Client: The target is the bacterial fluoride-specific ion channel FluC: MWKDIIYVGIGGGIGSIFRFIVSRVIIRFVNQEWIFTGTLTVNITGCFLIGLLSGWMLSHQPENQLFRLLFIVGFCGGYTTFSTFAFENLRLLETNQRGLFTLYTSLGVALGLIAVWGGMKLTM

The starting antibody Fv is: VH: QVQLVQSGAEVKKPGSSVKVSCKASGGSPNIPFFSWVRQAPGQGLEYLGWILPLIDTAKYNEKFKGRVTITADKSTSTAYMELSSLRSEDTAVYYCARTEYDDDYGEYVSDYWGQGTMVTVSS VL: DVVMTQSPLSLPVTLGQPASISCRSSQSLKTEYTSNQLYWFQQRPGQSPRRLIYKASKRDSGVPDRFSGSGSGTDFTLKISRVEAEDVGVYYCMQDLEGRITFGQGTKLEIK

In silico complex, binder last:
């Protein structure tokens, strides 16, 4: 139990750091109205990564607790964010940007699912 | 709790194929895998392959690769195993097994077996 | 492929006495990141197989505590502390290293 919490914390901390870095790099190249693409990028790449890691683990080391806690639960959990996704969609609605809201929500869900699916297929 | 019901016994001629079904009833939040295992009369267990229905991906024992096809229908919770180019040595009881994987604990937590399907290959 | 070798292949035991079944793999079932990927199954006469032990030593739900598994790496043992009449059947070890599942030959336990 205690060691499991440490592994999740280390992975999550590193994952959150990578989310922050990747997101900030992405938003340097977009207008203010497209800032959500930073979160979209980390969420889609995180979905792809958790797909890759889960598929590989289930094929090779299905009961590897260190791998699951550190990389899947920890890193991917910290690297992706639903709270920021939700908050950014609320801001788009509050600023009457219904087109961007629809695009962001649709792409987030659709590409996320495709990314997890594709990642798992590649490593299974 | 999950229950597995397999299709009935079959008698087949050499060179033909057989498709055995395995229907699961009941559900769980865990990730299901279906495995196929056979047992020739008076012999031990022999593994054929498994499928992860979530992504429709199967893995096969190399011995049977090319002759065995494992599929699943997620809408009916049914797994299928098709064995082609049947020989007399393929006469066996074919079992399906459903293993539940708890992603939270990273463990296989449940193991359910079907009743077995006798497949007899004779001329 | 990983070859699983069981010993003995036939094990007559007196009721109430202990029984021990060995299983040896051709390569280590323990990796840097995983517990031993070894499982024990029981098949009573006329029944489907039933899992008893996973990760070499952990009992499955509903398995009596007279069953215990031990071992690491390449050598594993299933022990029954006091054999009962209902324990008659064939016992198989199974490995799941990297998803390439193989079974041992089976050990027939019978009451003498």
């Amino acid at each position: 139990m205690w060691k499991d919490i440490i592994y999740v914390g280390i992975g999550g901390g590193i994952g959150s750091i990578f989310r922050f870095i990747v997101s900030r790099v992405i938003i340097r190249f977009v207008n203010q109205e497209w800032i959500f693409t930073g979160t979209l990028t980390v969420n889609i790449t995180g979905c792809f990564l958790i797909g890759l890691l889960s598929g590989w683990m289930l094929s090779h080391q299905p009961e590897n607790q260190l791998f699951r806690l550190l990389f899947i639960v920890g890193f991917c959990g910290g690297y992706t964010t639903f709270s920021t996704f939700a908050f950014e969609n609320l801001r788009l609605l509050e600023t009457n940007q219904r087109g961007l809201f629809t695009l962001y929500t649709s792409l987030g869900v659709a590409l996320g699912l495709i990314a997890v699916w594709g990642g798992m297929k590649l490593t299974m | 709790q999950v229950q597995l019901v397999q299709s009935g016994a079959e008698v087949k001629k050499p060179g033909s194929s057989v498709k055995v079904s395995c229907k699961a009833s009941g559900g769980s939040p865990n990730i299901p895998f279906f495995s196929w295992v056979r047992q020739a009369p008076g012999q031990g267990l022999e593994y054929l392959g498994w499928i992860l229905p979530l992504i429709d991906t199967a893995k096969y024992n190399e011995k049977f690769k090319g002759r065995v096809t494992i599929t699943a229908d997620k809408s009916t919770s049914t797994a299928y195993m098709e064995l082609s180019s049947l020989r007399s040595e393929d006469t066996a009881v074919y079992y399906c097994a459903r293993t539940e994987y708890d992603d939270d604990y990273g463990e296989y937590v449940s193991d359910y077996w079907g009743q077995g399907t006798m497949v007899t290959v004779s001329s | 492929d990983v070859v699983m070798t069981q010993s003995p292949l036939s094990l007559p035991v007196t009721l109430g006495q202990p029984a021990s079944i060995s299983c040896r793999s051709s390569q280590s079932l323990k990796t840097e990141y995983t517990s031993n990927q070894l499982y024990w199954f029981q098949q009573r006469p006329g029944q489907s197989p039933r899992r008893l032990i996973y990760k070499a030593s952990k009992r499955d739900s509903g398995v009596p505590d007279r069953f215990s598994g031990s071992g690491s790496g390449t050598d594993f043992t299933l022990k029954i502390s006091r054999v009962e009449a209902e324990d008659v059947g064939v016992y198989y070890c199974m490995q799941d290293l990297e998803g390439r599942i193989t079974f041992g030959q089976g050990t027939k336990l019978e009451i003498k």

Consultant: All structures and binding changes here are computed predictions, not measurements.

Client: Numbering each chain sequentially, is VH I55W enhancing, neutral or detrimental for affinity?

Consultant: Detrimental, by prediction. VH I55 in CDR-H2 rests against target W117, M120, K121 and M124, with a backbone hydrogen bond to K121. With tryptophan, no reliable binding pose emerges. This largely greasy patch may lack room for so big a ring.

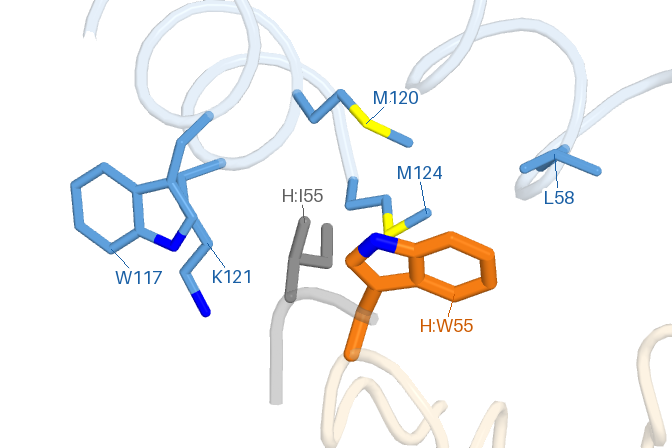
VH I55W, with the old side chain gray and the new one orange, near target W117, M120, K121 and M124 in blue. The close-ups each come from a single predicted structure, whose polar contacts are dashed; some don't hold up in repeat predictions, and the text doesn't count them.

Client: Does VL T31S/E98H weaken or strengthen the association?

Consultant: It is predicted to weaken it greatly. VL T31 in CDR-L1 has no consistent target contact, and VL E98 in CDR-L3 only grazes target S59 and H60. The design cannot be placed with confidence, and those sparse contacts don't explain why.

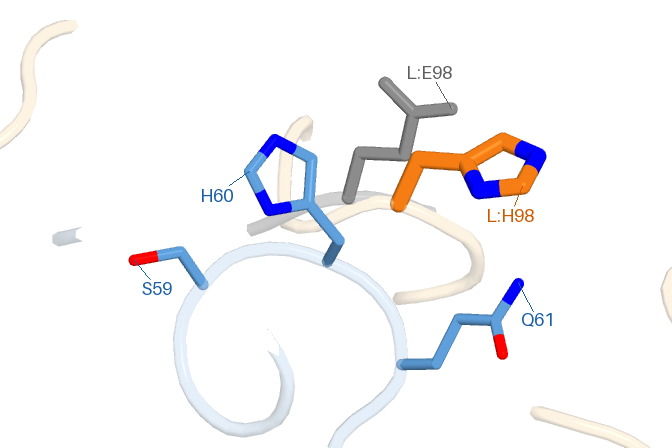
VL E98H beside target S59, H60 and Q61.

Client: Is VH L52I with VL Y33T predicted to bind more strongly?

Consultant: No, it is expected to bind far more weakly. VH L52 in CDR-H2 touches target M124, while VL Y33 in CDR-L1 lies against target Q61, N64 and L66. The new pose is uncertain, so the reshaped aliphatic side chain, the lost ring or both could be responsible.

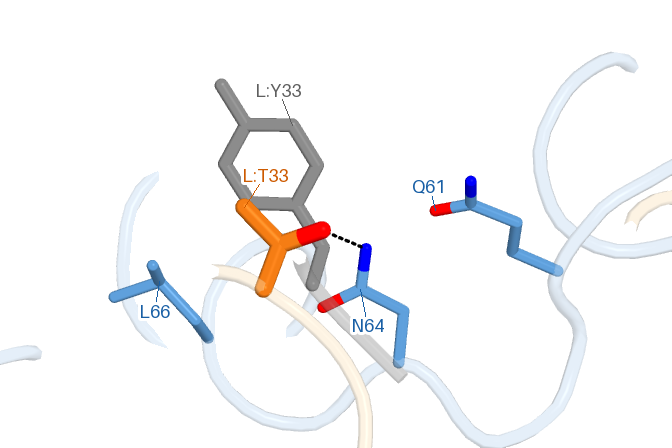
VL Y33T with target Q61, N64 and L66.

Client: How would you classify the effect of VH D103Y?

Consultant: Enhancing, in the prediction, so this becomes the baseline. The CDR-H3 aspartate offers only a backbone hydrogen bond to target R68. Tyrosine leans on target S54 and hydrogen-bonds to it, while VH Y105 picks up a backbone bond to target R68. A longer side chain with a polar tip seems to suit this helix, outweighing lost contacts from VH K59 to target M124 and from VL Y33 to target N64.

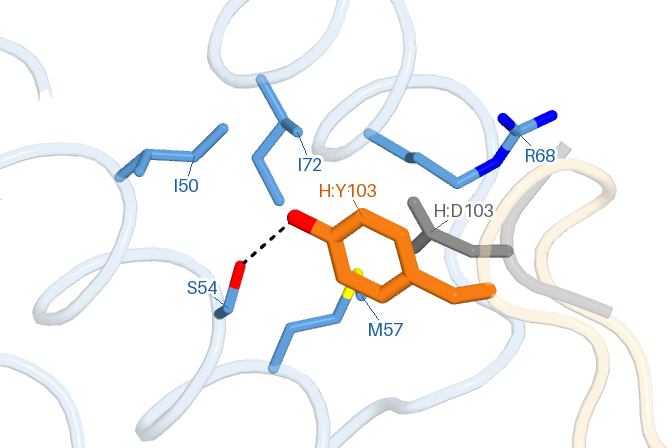
VH D103Y among target S54, M57 and R68.

Client: Does VH E107R/Y108F weaken or strengthen binding?

Consultant: It strengthens predicted binding, and both CDR-H3 substitutions join the baseline. VH F108 keeps the tyrosine's packing against target P62 and E63 and adds a backbone hydrogen bond to E63. VH 107 only skims target E63 and Q65 either way, though arginine may relieve repulsion between the glutamates. Neither substitution can be credited alone.

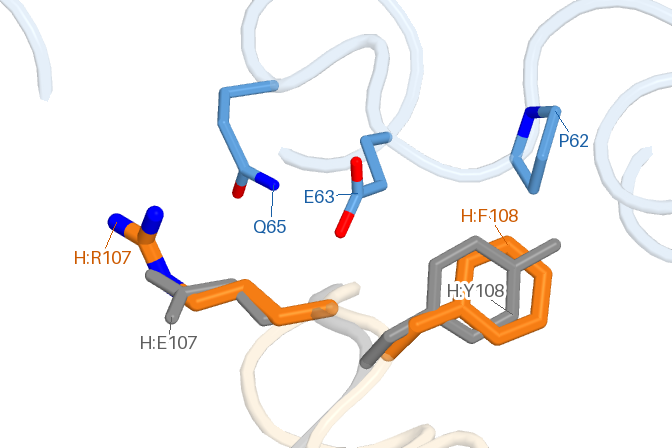
VH E107R/Y108F near target P62, E63 and Q65.

Client: Should VH R107Y with VL T34S bind more strongly?

Consultant: No, the prediction is weaker binding. VH 107 stays at the fringe of target E63 and Q65 but loses its positive charge. In CDR-L1, VL T34 packs against target Q61, whereas serine merely brushes target E63. Either the charge or that packing could matter.

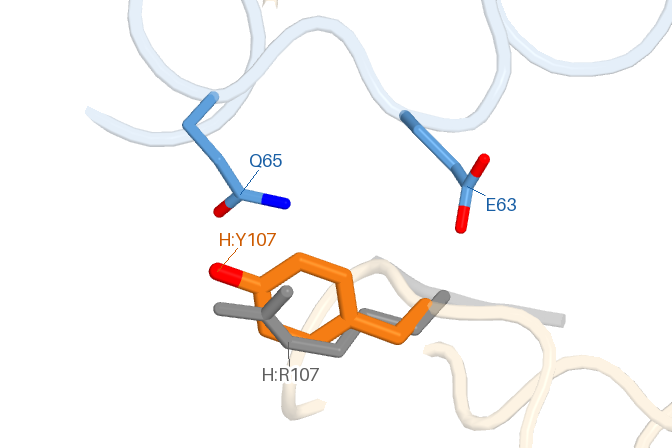
VH R107Y beside target E63 and Q65.

Client: Is VH L52M/G106D enhancing, neutral or detrimental?

Consultant: Strongly detrimental, as modelled. Methionine preserves the contact with target M124. In CDR-H3, VH G106 makes a backbone hydrogen bond to target Q65; aspartate instead meets target M57, E63 and R68, forming a salt bridge with R68. VH Y105 also loses its bond to target Q65. The new charge pairing apparently cannot repay a disturbed loop backbone, although the methionine may contribute.

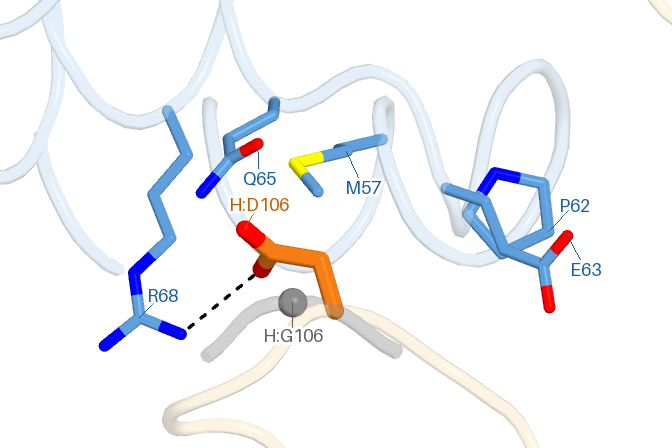
VH G106D among target M57, E63, Q65 and R68.

Client: Does VH I55V/G106F loosen or tighten the association?

Consultant: It is predicted to loosen it. The smaller valine still touches target W117 and M120 but gives up packing against K121 and M124. Phenylalanine keeps the backbone bond to target Q65 and adds contact with M57, R68 and I72. The cost may come from thinner CDR-H2 packing or from losing glycine's backbone freedom.

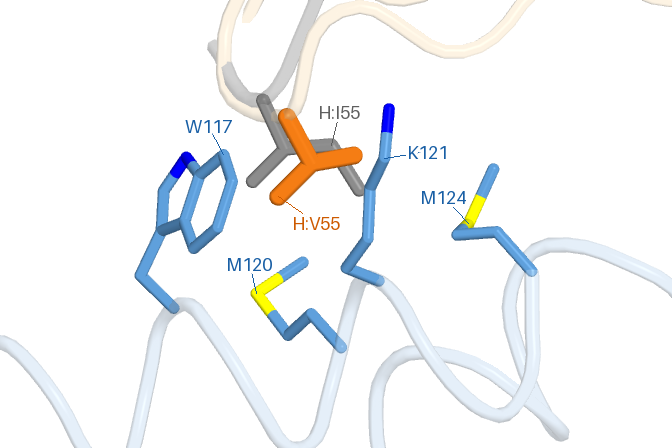
VH I55V with target W117, M120, K121 and M124.

Client: Is VH I55L/G106L expected to bind more strongly?

Consultant: No, its computed binding is much weaker. VH L55 reproduces the isoleucine's contacts. VH L106 presses against target E63, Q65 and R68, but the backbone bonds from VH 105 and 106 to target Q65, and from VH F108 to target E63, disappear. That suggests bulk at VH 106 unsettles the loop.

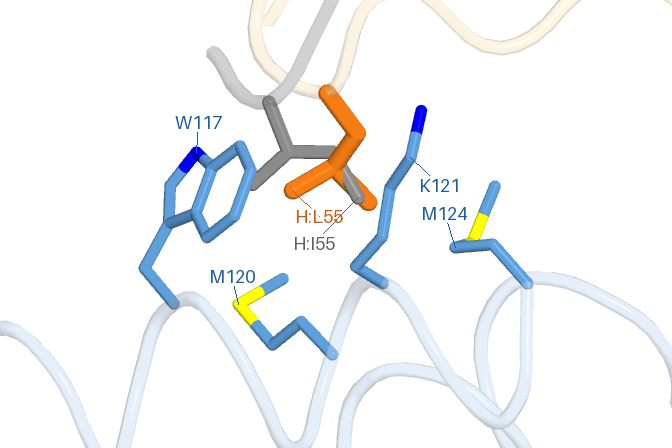
VH I55L with target W117, M120, K121 and M124.

Client: How do you classify VH Y105R with VL G99L?

Consultant: As enhancing predicted affinity, so both enter the baseline. In CDR-H3, arginine keeps the backbone bond to target Q65 and drops the one to R68. In CDR-L3, glycine lightly touches target S59, and leucine grazes target L58 too. A little extra hydrophobic cover might help, but the contacts don't clearly explain the gain.

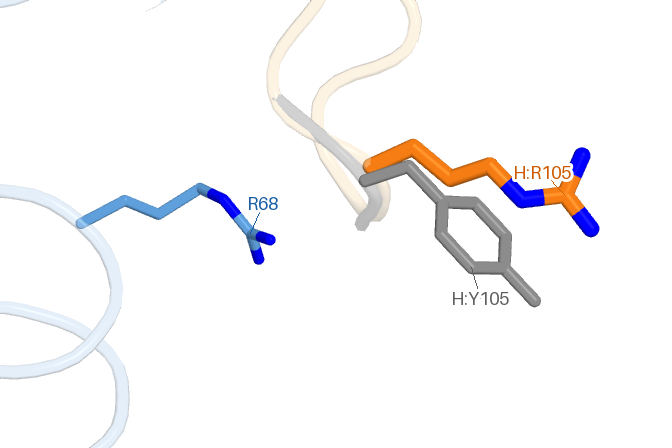
VH Y105R near target R68.

Client: Does VH Y101L weaken or strengthen the association?

Consultant: It weakens it sharply in the prediction. This CDR-H3 tyrosine lies against target L58 and P62 and hydrogen-bonds to the P62 backbone. Leucine retains only the L58 contact, and VH G106 loses its bond to target Q65. Hydrophobicity alone seems insufficient without the ring's reach and its hydroxyl.

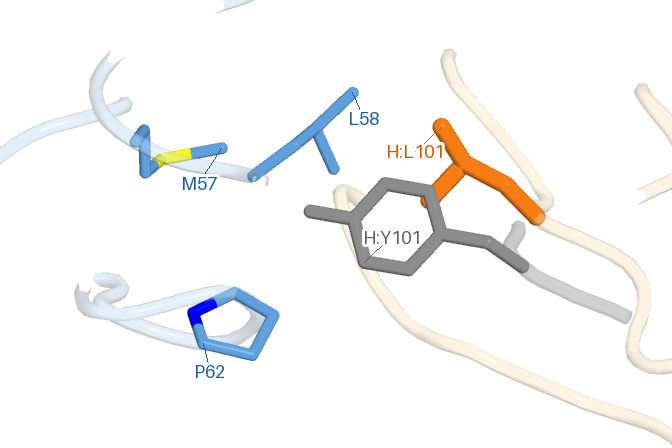
VH Y101L beside target M57, L58 and P62.

Client: Is VH T57V/G106Y predicted to bind more tightly?

Consultant: No, it is predicted to bind far more weakly. In CDR-H2, valine lacks threonine's hydroxyl, so a hydrogen bond to target K121 becomes simple packing. VH Y106 rests on target Q65 and R68, while VH 106 and R105 lose their backbone bonds to target Q65, and VH Y103 stops packing against target S54. Both substitutions trade hydrogen bonding for packing, and either could hurt.

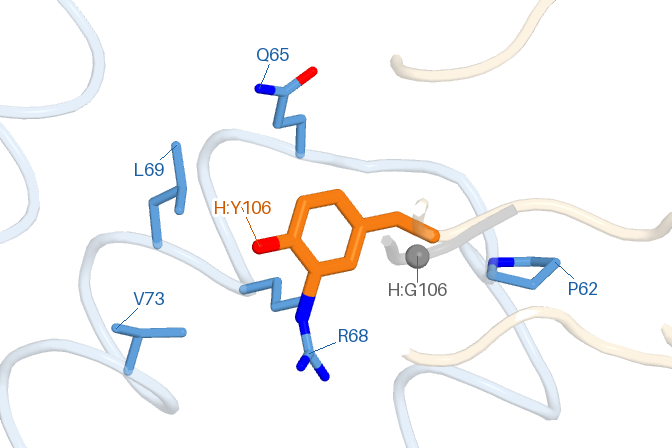
VH G106Y among target P62, Q65 and R68.

Client: Is VH I55V/R105Y enhancing, neutral or detrimental?

Consultant: About neutral, as computed, so the baseline stands. Valine trades packing against target W117 for K121, keeping M120 and M124, and the restored tyrosine regains its backbone bond to target R68. Both may be tolerated, or their effects may cancel.

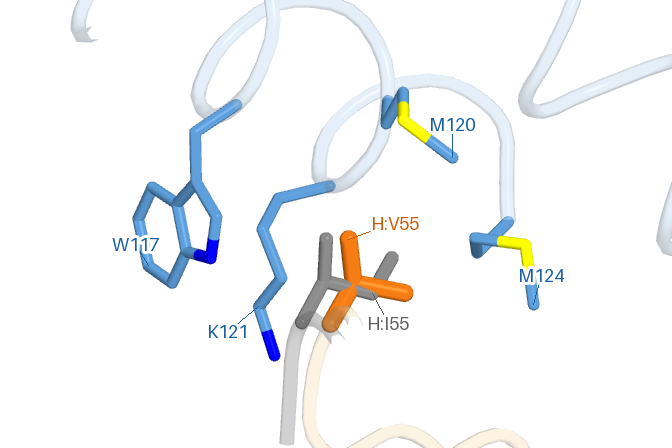
VH I55V near target W117, M120, K121 and M124.

Client: Does VH D56S with VL Y33R weaken or strengthen binding?

Consultant: It is predicted to do neither, and the baseline is unchanged. In CDR-H2, serine keeps the aspartate's backbone bond to target K121, which plausibly needs no particular side chain. VL R33 loses the tyrosine's contacts with target Q61 and N64, while VL K55 gains packing against target E63. The ring seems dispensable in this setting.

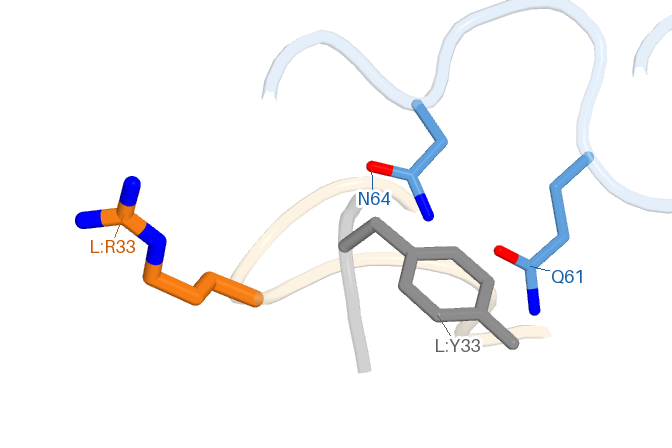
VL Y33R beside target Q61 and N64.

Client: Which design is best overall?

Consultant: The one carrying VH D103Y/Y105R/E107R/Y108F and VL G99L. Its predicted binding is far better than the starting design's, with moderate confidence in the modelled interface.

Its sequence is: VH: QVQLVQSGAEVKKPGSSVKVSCKASGGSPNIPFFSWVRQAPGQGLEYLGWILPLIDTAKYNEKFKGRVTITADKSTSTAYMELSSLRSEDTAVYYCARTEYDYDRGRFVSDYWGQGTMVTVSS VL: DVVMTQSPLSLPVTLGQPASISCRSSQSLKTEYTSNQLYWFQQRPGQSPRRLIYKASKRDSGVPDRFSGSGSGTDFTLKISRVEAEDVGVYYCMQDLELRITFGQGTKLEIK

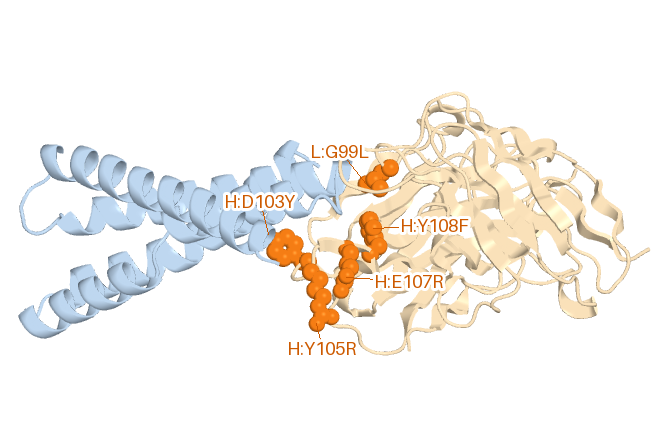
The final complex, with the target pale blue, the binder pale orange and side chains that differ from the start as orange spheres.

Client: What does this target want from a binder?

Consultant: The predictions favor an interface carried by CDR-H3 and CDR-H2. The clearest evidence supports tyrosines that both pack and hydrogen-bond: VH Y101 at target L58 and P62, and VH Y103 at target S54. Around target E63, they favor VH F108 and a positive VH R107, judged only as a pair, alongside the salt bridge from VL K55. VH R105 and VL L99 likewise help as a pair. In CDR-H2, a medium aliphatic residue at VH 55 suits target W117, M120 and M124, with VH T57 hydrogen-bonding to target K121.

They disfavor tryptophan at VH 55 and leucine at VH 101. Glycine looks safest at VH 106: every replacement tried fares worse, though always with a second substitution. Avoid adding side-chain contacts there at the expense of the loop's backbone bonds to target Q65.